A protein surface that mixes greasy side chains with charged ones sets a binder an awkward problem: it must shield the hydrocarbon from water without stranding a charge or a polar backbone group. Our target, a BPTI/Kunitz inhibitor domain-containing protein from Lucilia cuprina, offers such a surface, and our binder is a nanobody. The structures and effects on binding described here are a model's predictions, and none has been measured.

Target sequence: MKVIHIISLIVVLFATYSSGQRCLGGPVTSVCAGDPNIGQTGANCVARILWFYNTAIRQCRRMLYLGCGGNDNRWCSYIDCKLGCRRGRL

Starting nanobody: QVKLEESGGGLVQAGRSLRLSCAASEHNSSYNINGWFRQAPGKERESVAVIKRSGKILSYADSVKGRFTISRDNAKKTLYLQMNSLKPEDTAVYYCAAFDSKKIDLFSWGQGTQVTVSS

This is the structural model for those sequences.
């Protein structure tokens, strides 16, 4: 197994890790960019703590997500955000 | 800057009620959303109820709708959670929180109060 194959496995794991998160209020695919947005309330919108990537300080931070709407800069957990946004540190 | 202190937790039999209180030691106008959250052992902290300073209720968890009521008394700087018809699955540490809707990563937590519901 060459180093190239190991790197390819790692890249695939990170790509799949950043998509399809299974939490209430998580997006289908999370991104490491854009201003965070706490969303909006409504029927069946349950508030919860989610994470976002703060591009200005290059850190994952908590936010109160109101349960609906918002944008794709939202992550189900700190570790998901940290791992998913490691390569966005340019 | 905002200090939050929960009280009113304890051991209670299923079907009974408890009322939690959360006192704020300072009033900061930038914190305009309050909530109750809970965390059971080995689980992540989850939202229970969220309310605006205006008194508008923003959210209840589905598992507590019809049983729990969030309210606040702005003059006393106190947040309440009335918990009726308690179930064993409500057992958790309950935290109050204050949030800033503009600086969305600025918020404060209390130290928590244990609620244990026995069957």
């Amino acid at each position: 197994m060459k180093v190239i194959h190991i790197i390819s496995l790692i890249v695939v794991l990170f790509a799949t890790y950043s998509s399809g998160q299974r939490c209430l209020g998580g997006p289908v695919t999370s991104v490491c960019a854009g201003d965070p947005n706490i969303g909006q309330t409504g029927a069946n919108c349950v508030a919860r703590i989610l994470w976002f990537y703060n591009t200005a300080i290059r850190q994952c931070r908590r936010m109160l997500y109101l349960g609906c709407g918002g944008n794709d800069n939202r992550w189900c957990s700190y570790i998901d955000c940290k791992l998913g946004c490691r390569r966005g540190r340019l | 800057q905002v200090k939050l202190e929960e009280s009113g937790g304890g051991l209670v039999q299923a079907g009974r009620s408890l009322r939690l209180s959360c006192a704020a030691s300072e009033h900061n106008s930038s914190y305009n959303i309050n909530g109750w959250f809970r965390q059971a052992p080995g689980k992540e902290r989850e939202s229970v109820a969220v309310i605006k300073r205006s008194g508008k209720i923003l959210s209840y968890a589905d598992s507590v709708k019809g049983r729990f009521t969030i309210s606040r008394d702005n003059a006393k700087k106190t947040l309440y959670l009335q918990m009726n018809s308690l179930k064993p699955e409500d057992t958790a540490v309950y935290y109050c929180a204050a949030f800033d809707s503009k600086k969305i990563d600025l918020f404060s937590w209390g130290q928590g109060t244990q609620v244990t519901v026995s069957s």

Residues are numbered sequentially along each chain, without an antibody numbering scheme. The site includes the target's strand residues I49, F52 and R61 to L64, along with loop residues such as P36, I38 and A47. Each design is compared with the parent sequence, meaning the best one so far.

## Position 50 in CDR2

Q: What does V50K do?

A: Predicted affinity falls sharply. The binder's valine rests against the target's A47, while the lysine version yields no reliable bound structure. A long, charged side chain probably fits poorly in this nonpolar spot.

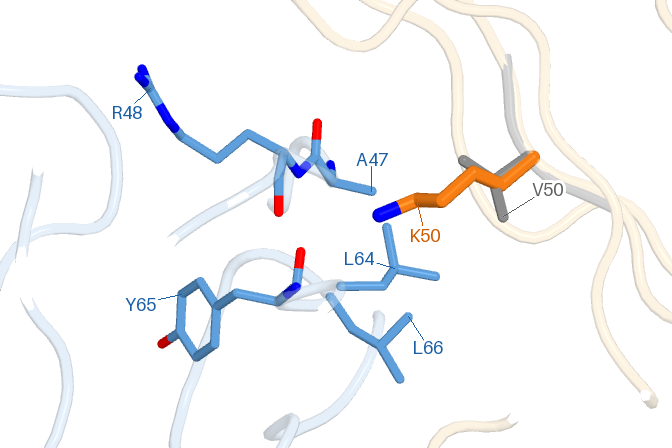
V50K laid onto the parent's pose near target A47 and L64, with the old side chain gray, the new one orange and target residues blue. Throughout, dashed lines are the polar contacts of just the one model drawn; the description keeps to bonds found in a majority of the models.

## Leucine at 104

Q: How does I104L, in CDR3, compare?

A: Predicted binding is about the same. Isoleucine contacts the target's P36, I38, F52 and M63, and leucine trades F52 for N37. Contacts elsewhere are reshuffled, but the two isomers seem to serve equally well.

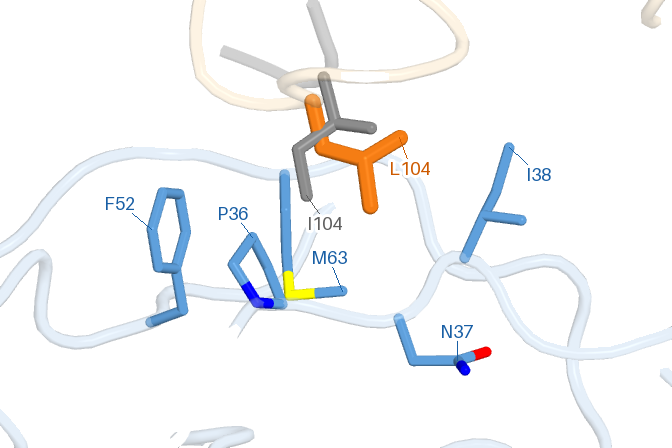
I104L among target P36, N37, I38, F52 and M63.

## Glycine at 104

Q: And what about I104G?

A: The modelled interaction gets much stronger. The isoleucine's contacts vanish, the pose shifts, and G104 forms a backbone-to-backbone hydrogen bond with the target's L64. The binder's K102 bonds similarly to target I38, its L58 moves from target T41 to L66, and its S47 and S59 lose their hydrogen bonds to target A47.

Glycine is small and unusually flexible, which plausibly lets the loop reach the target's strand in a way neither isoleucine nor leucine allows. I104G joins the parent sequence.

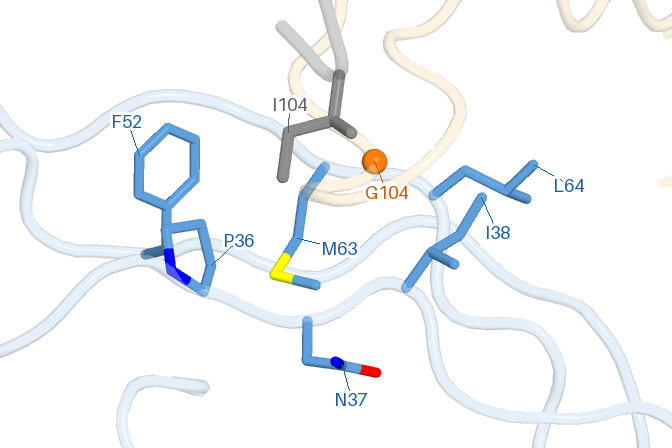
I104G with target P36, I38, F52, M63 and L64.

## Position 100 in CDR3

Q: Does D100T change anything?

A: It is predicted to weaken binding. Both aspartate and threonine merely graze the target's I38, so the contacts do not explain the loss.

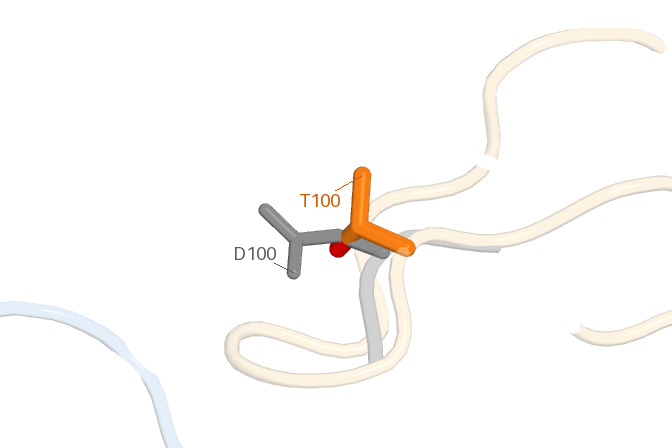
D100T, with no target residue near enough to draw.

## The acid at 105

Q: What comes of D105E in CDR3?

A: Predicted affinity rises. Aspartate already touches the target's F52 and forms a salt bridge with its R61. Glutamate keeps both and also lies against R61. Its extra methylene may make the pairing more comfortable, enough to outweigh the lost backbone hydrogen bonds from the binder's K102 and L106 to target I38 and R61, respectively. The binder's V50 also gains contact with target L64. D105E is carried forward.

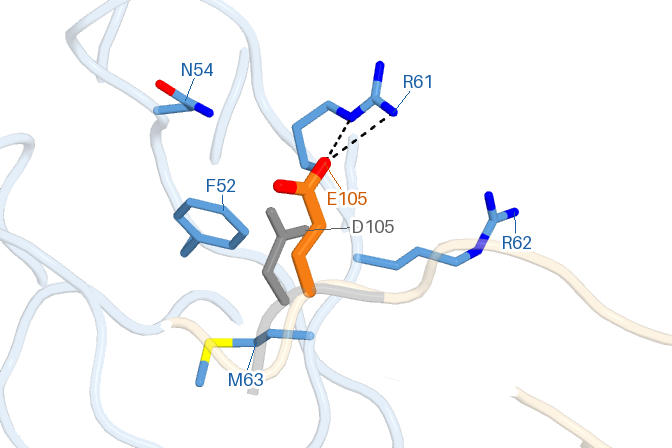
D105E beside target F52 and R61.

## Position 34 in CDR1

Q: Does N34M matter?

A: The modelled interaction is essentially unchanged. Neither residue makes lasting contact with the target, so methionine's added hydrocarbon apparently has nothing there to cover. The parent keeps asparagine.

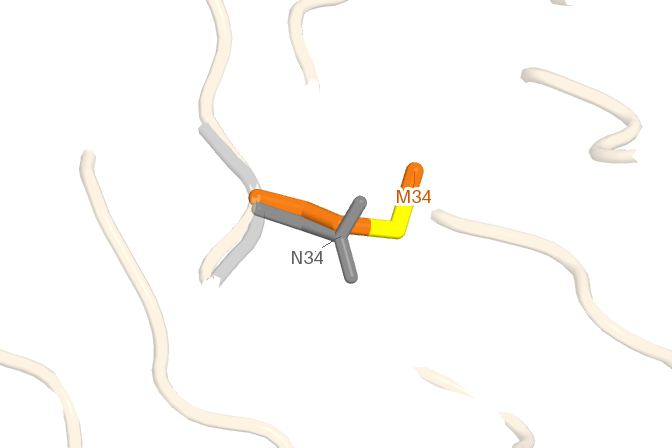
N34M, with no target residue within drawing range.

## Position 106 in CDR3

Q: How does L106Y fare?

A: It is predicted to impair binding severely. Leucine nestles against the target's R62, and their backbones share a hydrogen bond. Tyrosine loses that bond and only brushes R62, while the binder's K103 comes away from target P36. The bulky ring probably pushes the loop off the strand.

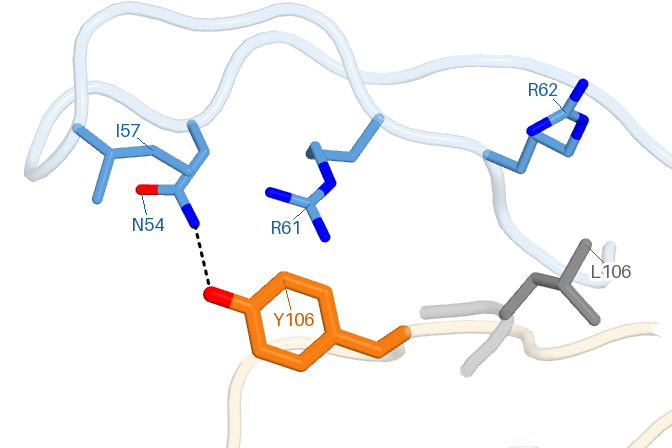
L106Y near target N54, I57, R61 and R62.

## Positions 58, 102 and 103

Q: What is the effect of L58V+K102Y+K103W?

A: The modelled interaction gets weaker. In CDR2, valine keeps leucine's contact with the target's L66. In CDR3, Y102 loses lysine's faint touch on target P36, while W103 spreads from P36 onto D35 and F52. The binder's E44 even gains a salt bridge with target R48. These added contacts do not account for the decline, and no single edit can be blamed.

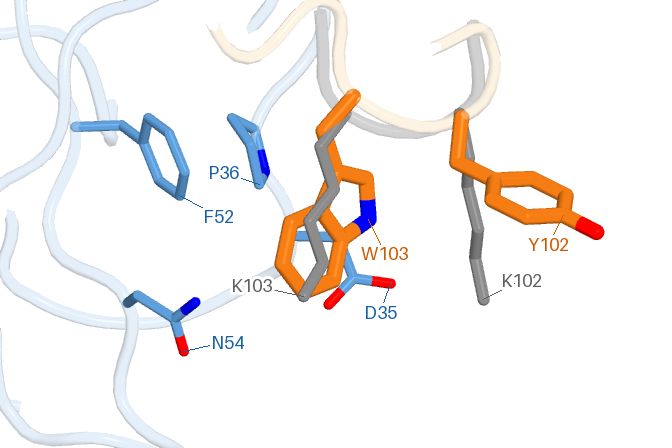
K103W and K102Y near target D35, P36, F52 and N54.

## Tyrosine at 99

Q: What happens with F99Y in CDR3?

A: Predicted affinity drops steeply. Phenylalanine bridges the target's I49 and L64, whereas tyrosine retains only L64. The sole chemical difference is a hydroxyl, which likely finds too little room or no polar partner between these greasy side chains.

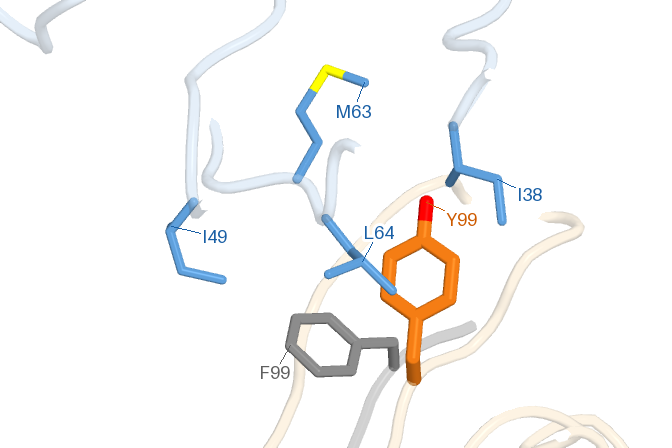
F99Y with target I38, I49, M63 and L64.

## Histidine at 102

Q: Does K102H make a difference?

A: Predicted affinity holds level. Lysine skims the target's P36, and histidine instead makes a hydrogen bond to its D35. Such a bond may do little more than replace one with water. The edit is not kept.

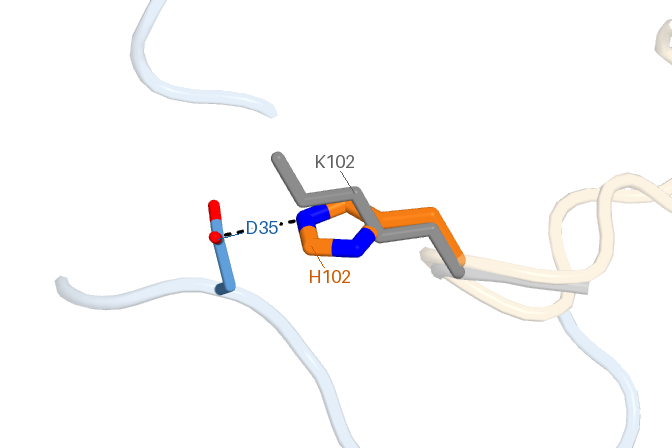
K102H and target D35.

## Positions 102, 103 and 107

Q: What does K102R+K103Y+F107L do to this CDR3?

A: The combination is predicted to strengthen binding. Y103 covers the target's D35 as well as the P36 that lysine reached. R102 has no persistent target contact, and in this pose neither does phenylalanine or leucine at 107. A ring lying against proline is a familiar favorable arrangement, but these edits arrive together, so the credit cannot be divided. All three enter the parent sequence.

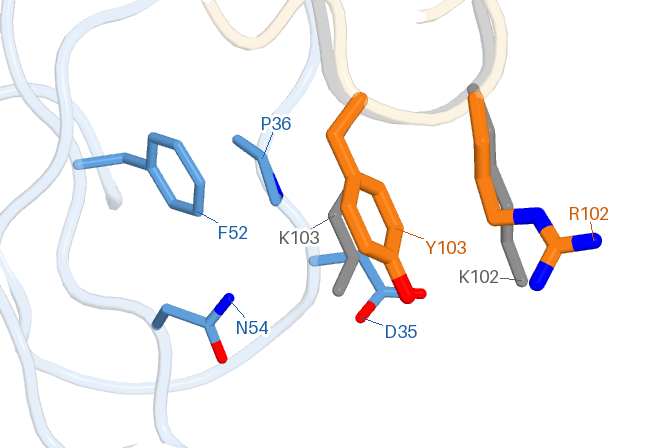
K103Y and K102R near target D35, P36, F52 and N54.

## Position 58 in CDR2

Q: Where does L58Y leave things?

A: Predicted binding stays roughly where it was. Tyrosine keeps leucine's contact with the target's L66 and extends to its I38. The position seems to have room for a ring without needing one, and leucine remains.

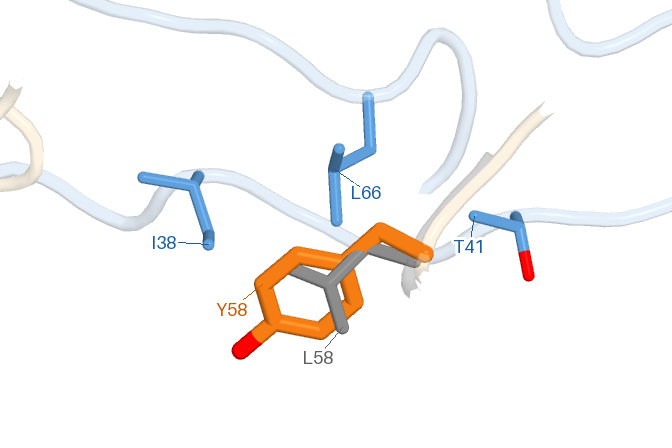
L58Y with target I38, T41 and L66.

## Phenylalanine at 103

Q: What follows from Y103F?

A: The modelled interaction is about as strong as before. Phenylalanine still covers the target's D35 and P36, and also reaches its F52. The tyrosine hydroxyl appears dispensable.

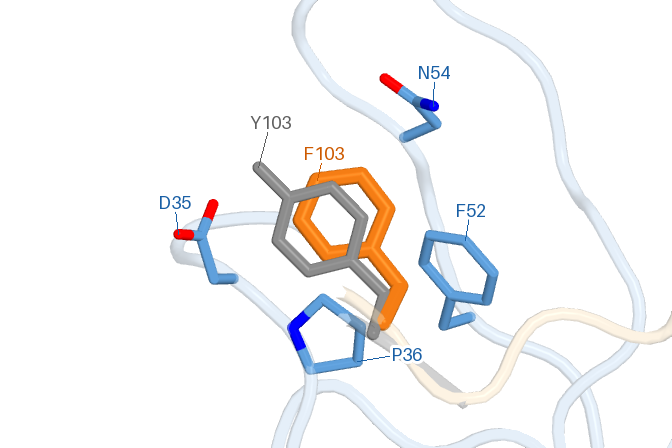
Y103F near target D35, P36 and F52.

## Glutamate at 99

Q: How does the complex respond to F99E?

A: Predicted affinity plunges, and the model finds no dependable docking arrangement. The ring spanning the target's I49 and L64 gives way to a carboxylate, which is costly to pull out of water. As with tyrosine, a polar group seems unwelcome here.

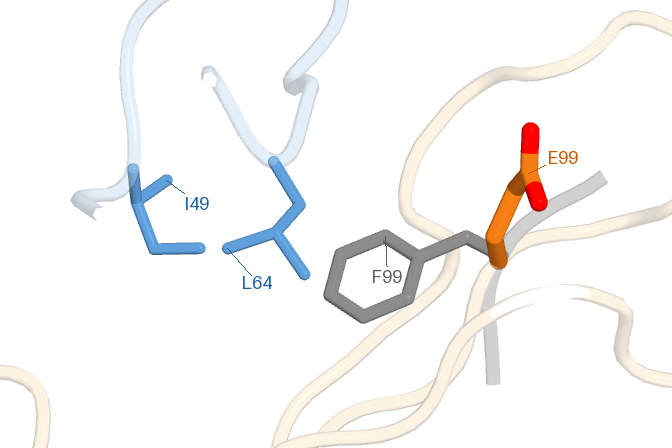
F99E beside target I49 and L64.

## Valine at 103

Q: What about Y103V?

A: No real change in binding is predicted. Valine, like tyrosine, contacts the target's D35 and P36, and the binder's R102 picks up a salt bridge with D35. A ring therefore looks optional at 103, although the new bridge could be compensating. The parent retains tyrosine.

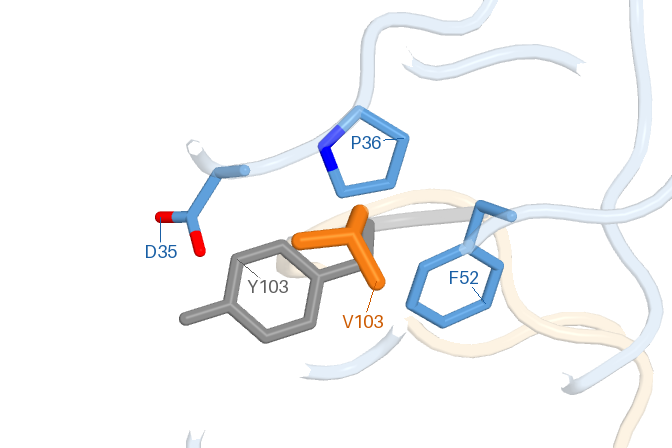
Y103V near target D35, P36 and F52.

## Positions 99, 103 and 106

Q: What results from F99L+Y103P+L106I?

A: The modelled interaction gets far weaker. L99 holds the target's L64 but loses I49. P103 keeps target P36 and exchanges D35 for F52. I106 preserves the backbone bond to target R62, though its side chain shifts from R62 to I49 and M63. The lost link from 99 to I49 echoes F99Y and makes a reasonable suspect, but proline's rigidity or isoleucine's branching could also contribute.

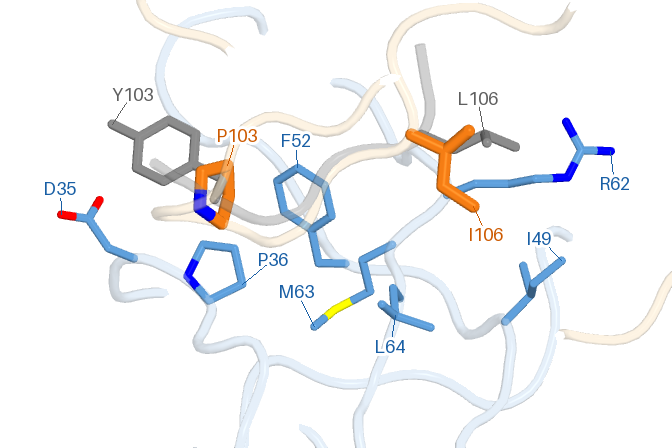
Y103P and L106I with target P36, I49, F52, R62 and M63.

## Positions 33, 59 and 103

Q: How does I33V+S59R+Y103T compare with the parent sequence?

A: It is predicted to impair binding. In CDR1, the shorter V33 loosens isoleucine's hold on the target's L64, and in CDR3, T103 keeps target P36 but loses D35. In CDR2, R59 replaces serine's glancing contacts by leaning on target A47 and hydrogen bonding to the C45 backbone, while the binder's L58 leaves target L66. The lost packing may outweigh the new bond, though the edits cannot be judged separately.

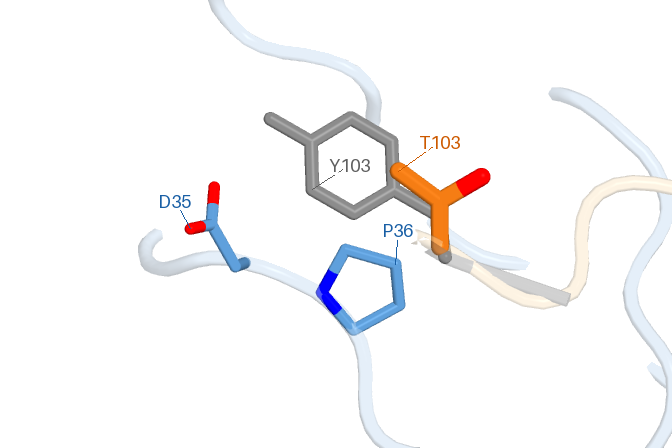
Y103T beside target D35 and P36.

## What this target wants

The best design overall carries K102R+K103Y+I104G+D105E+F107L. Its modelled interface is confident, and its predicted binding is much stronger than the starting nanobody's.

Final sequence: QVKLEESGGGLVQAGRSLRLSCAASEHNSSYNINGWFRQAPGKERESVAVIKRSGKILSYADSVKGRFTISRDNAKKTLYLQMNSLKPEDTAVYYCAAFDSRYGELLSWGQGTQVTVSS

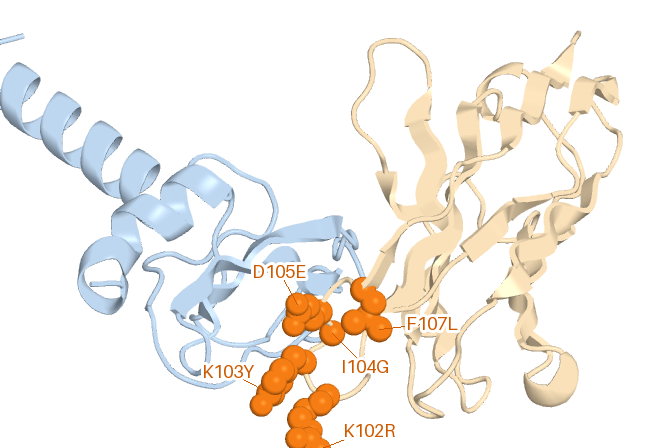
The final complex, with the target pale blue, the binder pale orange and side chains that differ from the start shown as orange spheres.

The predictions favor a nonpolar cover over the target's I49 and L64. Phenylalanine at binder position 99 spans both, with the binder's I33 and V50 against L64 and its framework residues F37 and W109 against I49.

They also favor a CDR3 that pairs its backbone with the target's strand: glycine at 104 bonding to target L64, and leucine at 106 bonding to target R62. Between them, glutamate at 105 suits target R61 better than aspartate does.

The edges look more forgiving. Tyrosine, phenylalanine or valine at 103 can cover target D35 and P36, and leucine or tyrosine at 58 can meet target L66. Extra contacts there bring no automatic gain in predicted affinity.

The changes to avoid, going by the model, are a hydroxyl or charge at 99, lysine at 50, tyrosine at 106, a bulky aliphatic residue at 104 and, for unclear reasons, threonine in place of D100.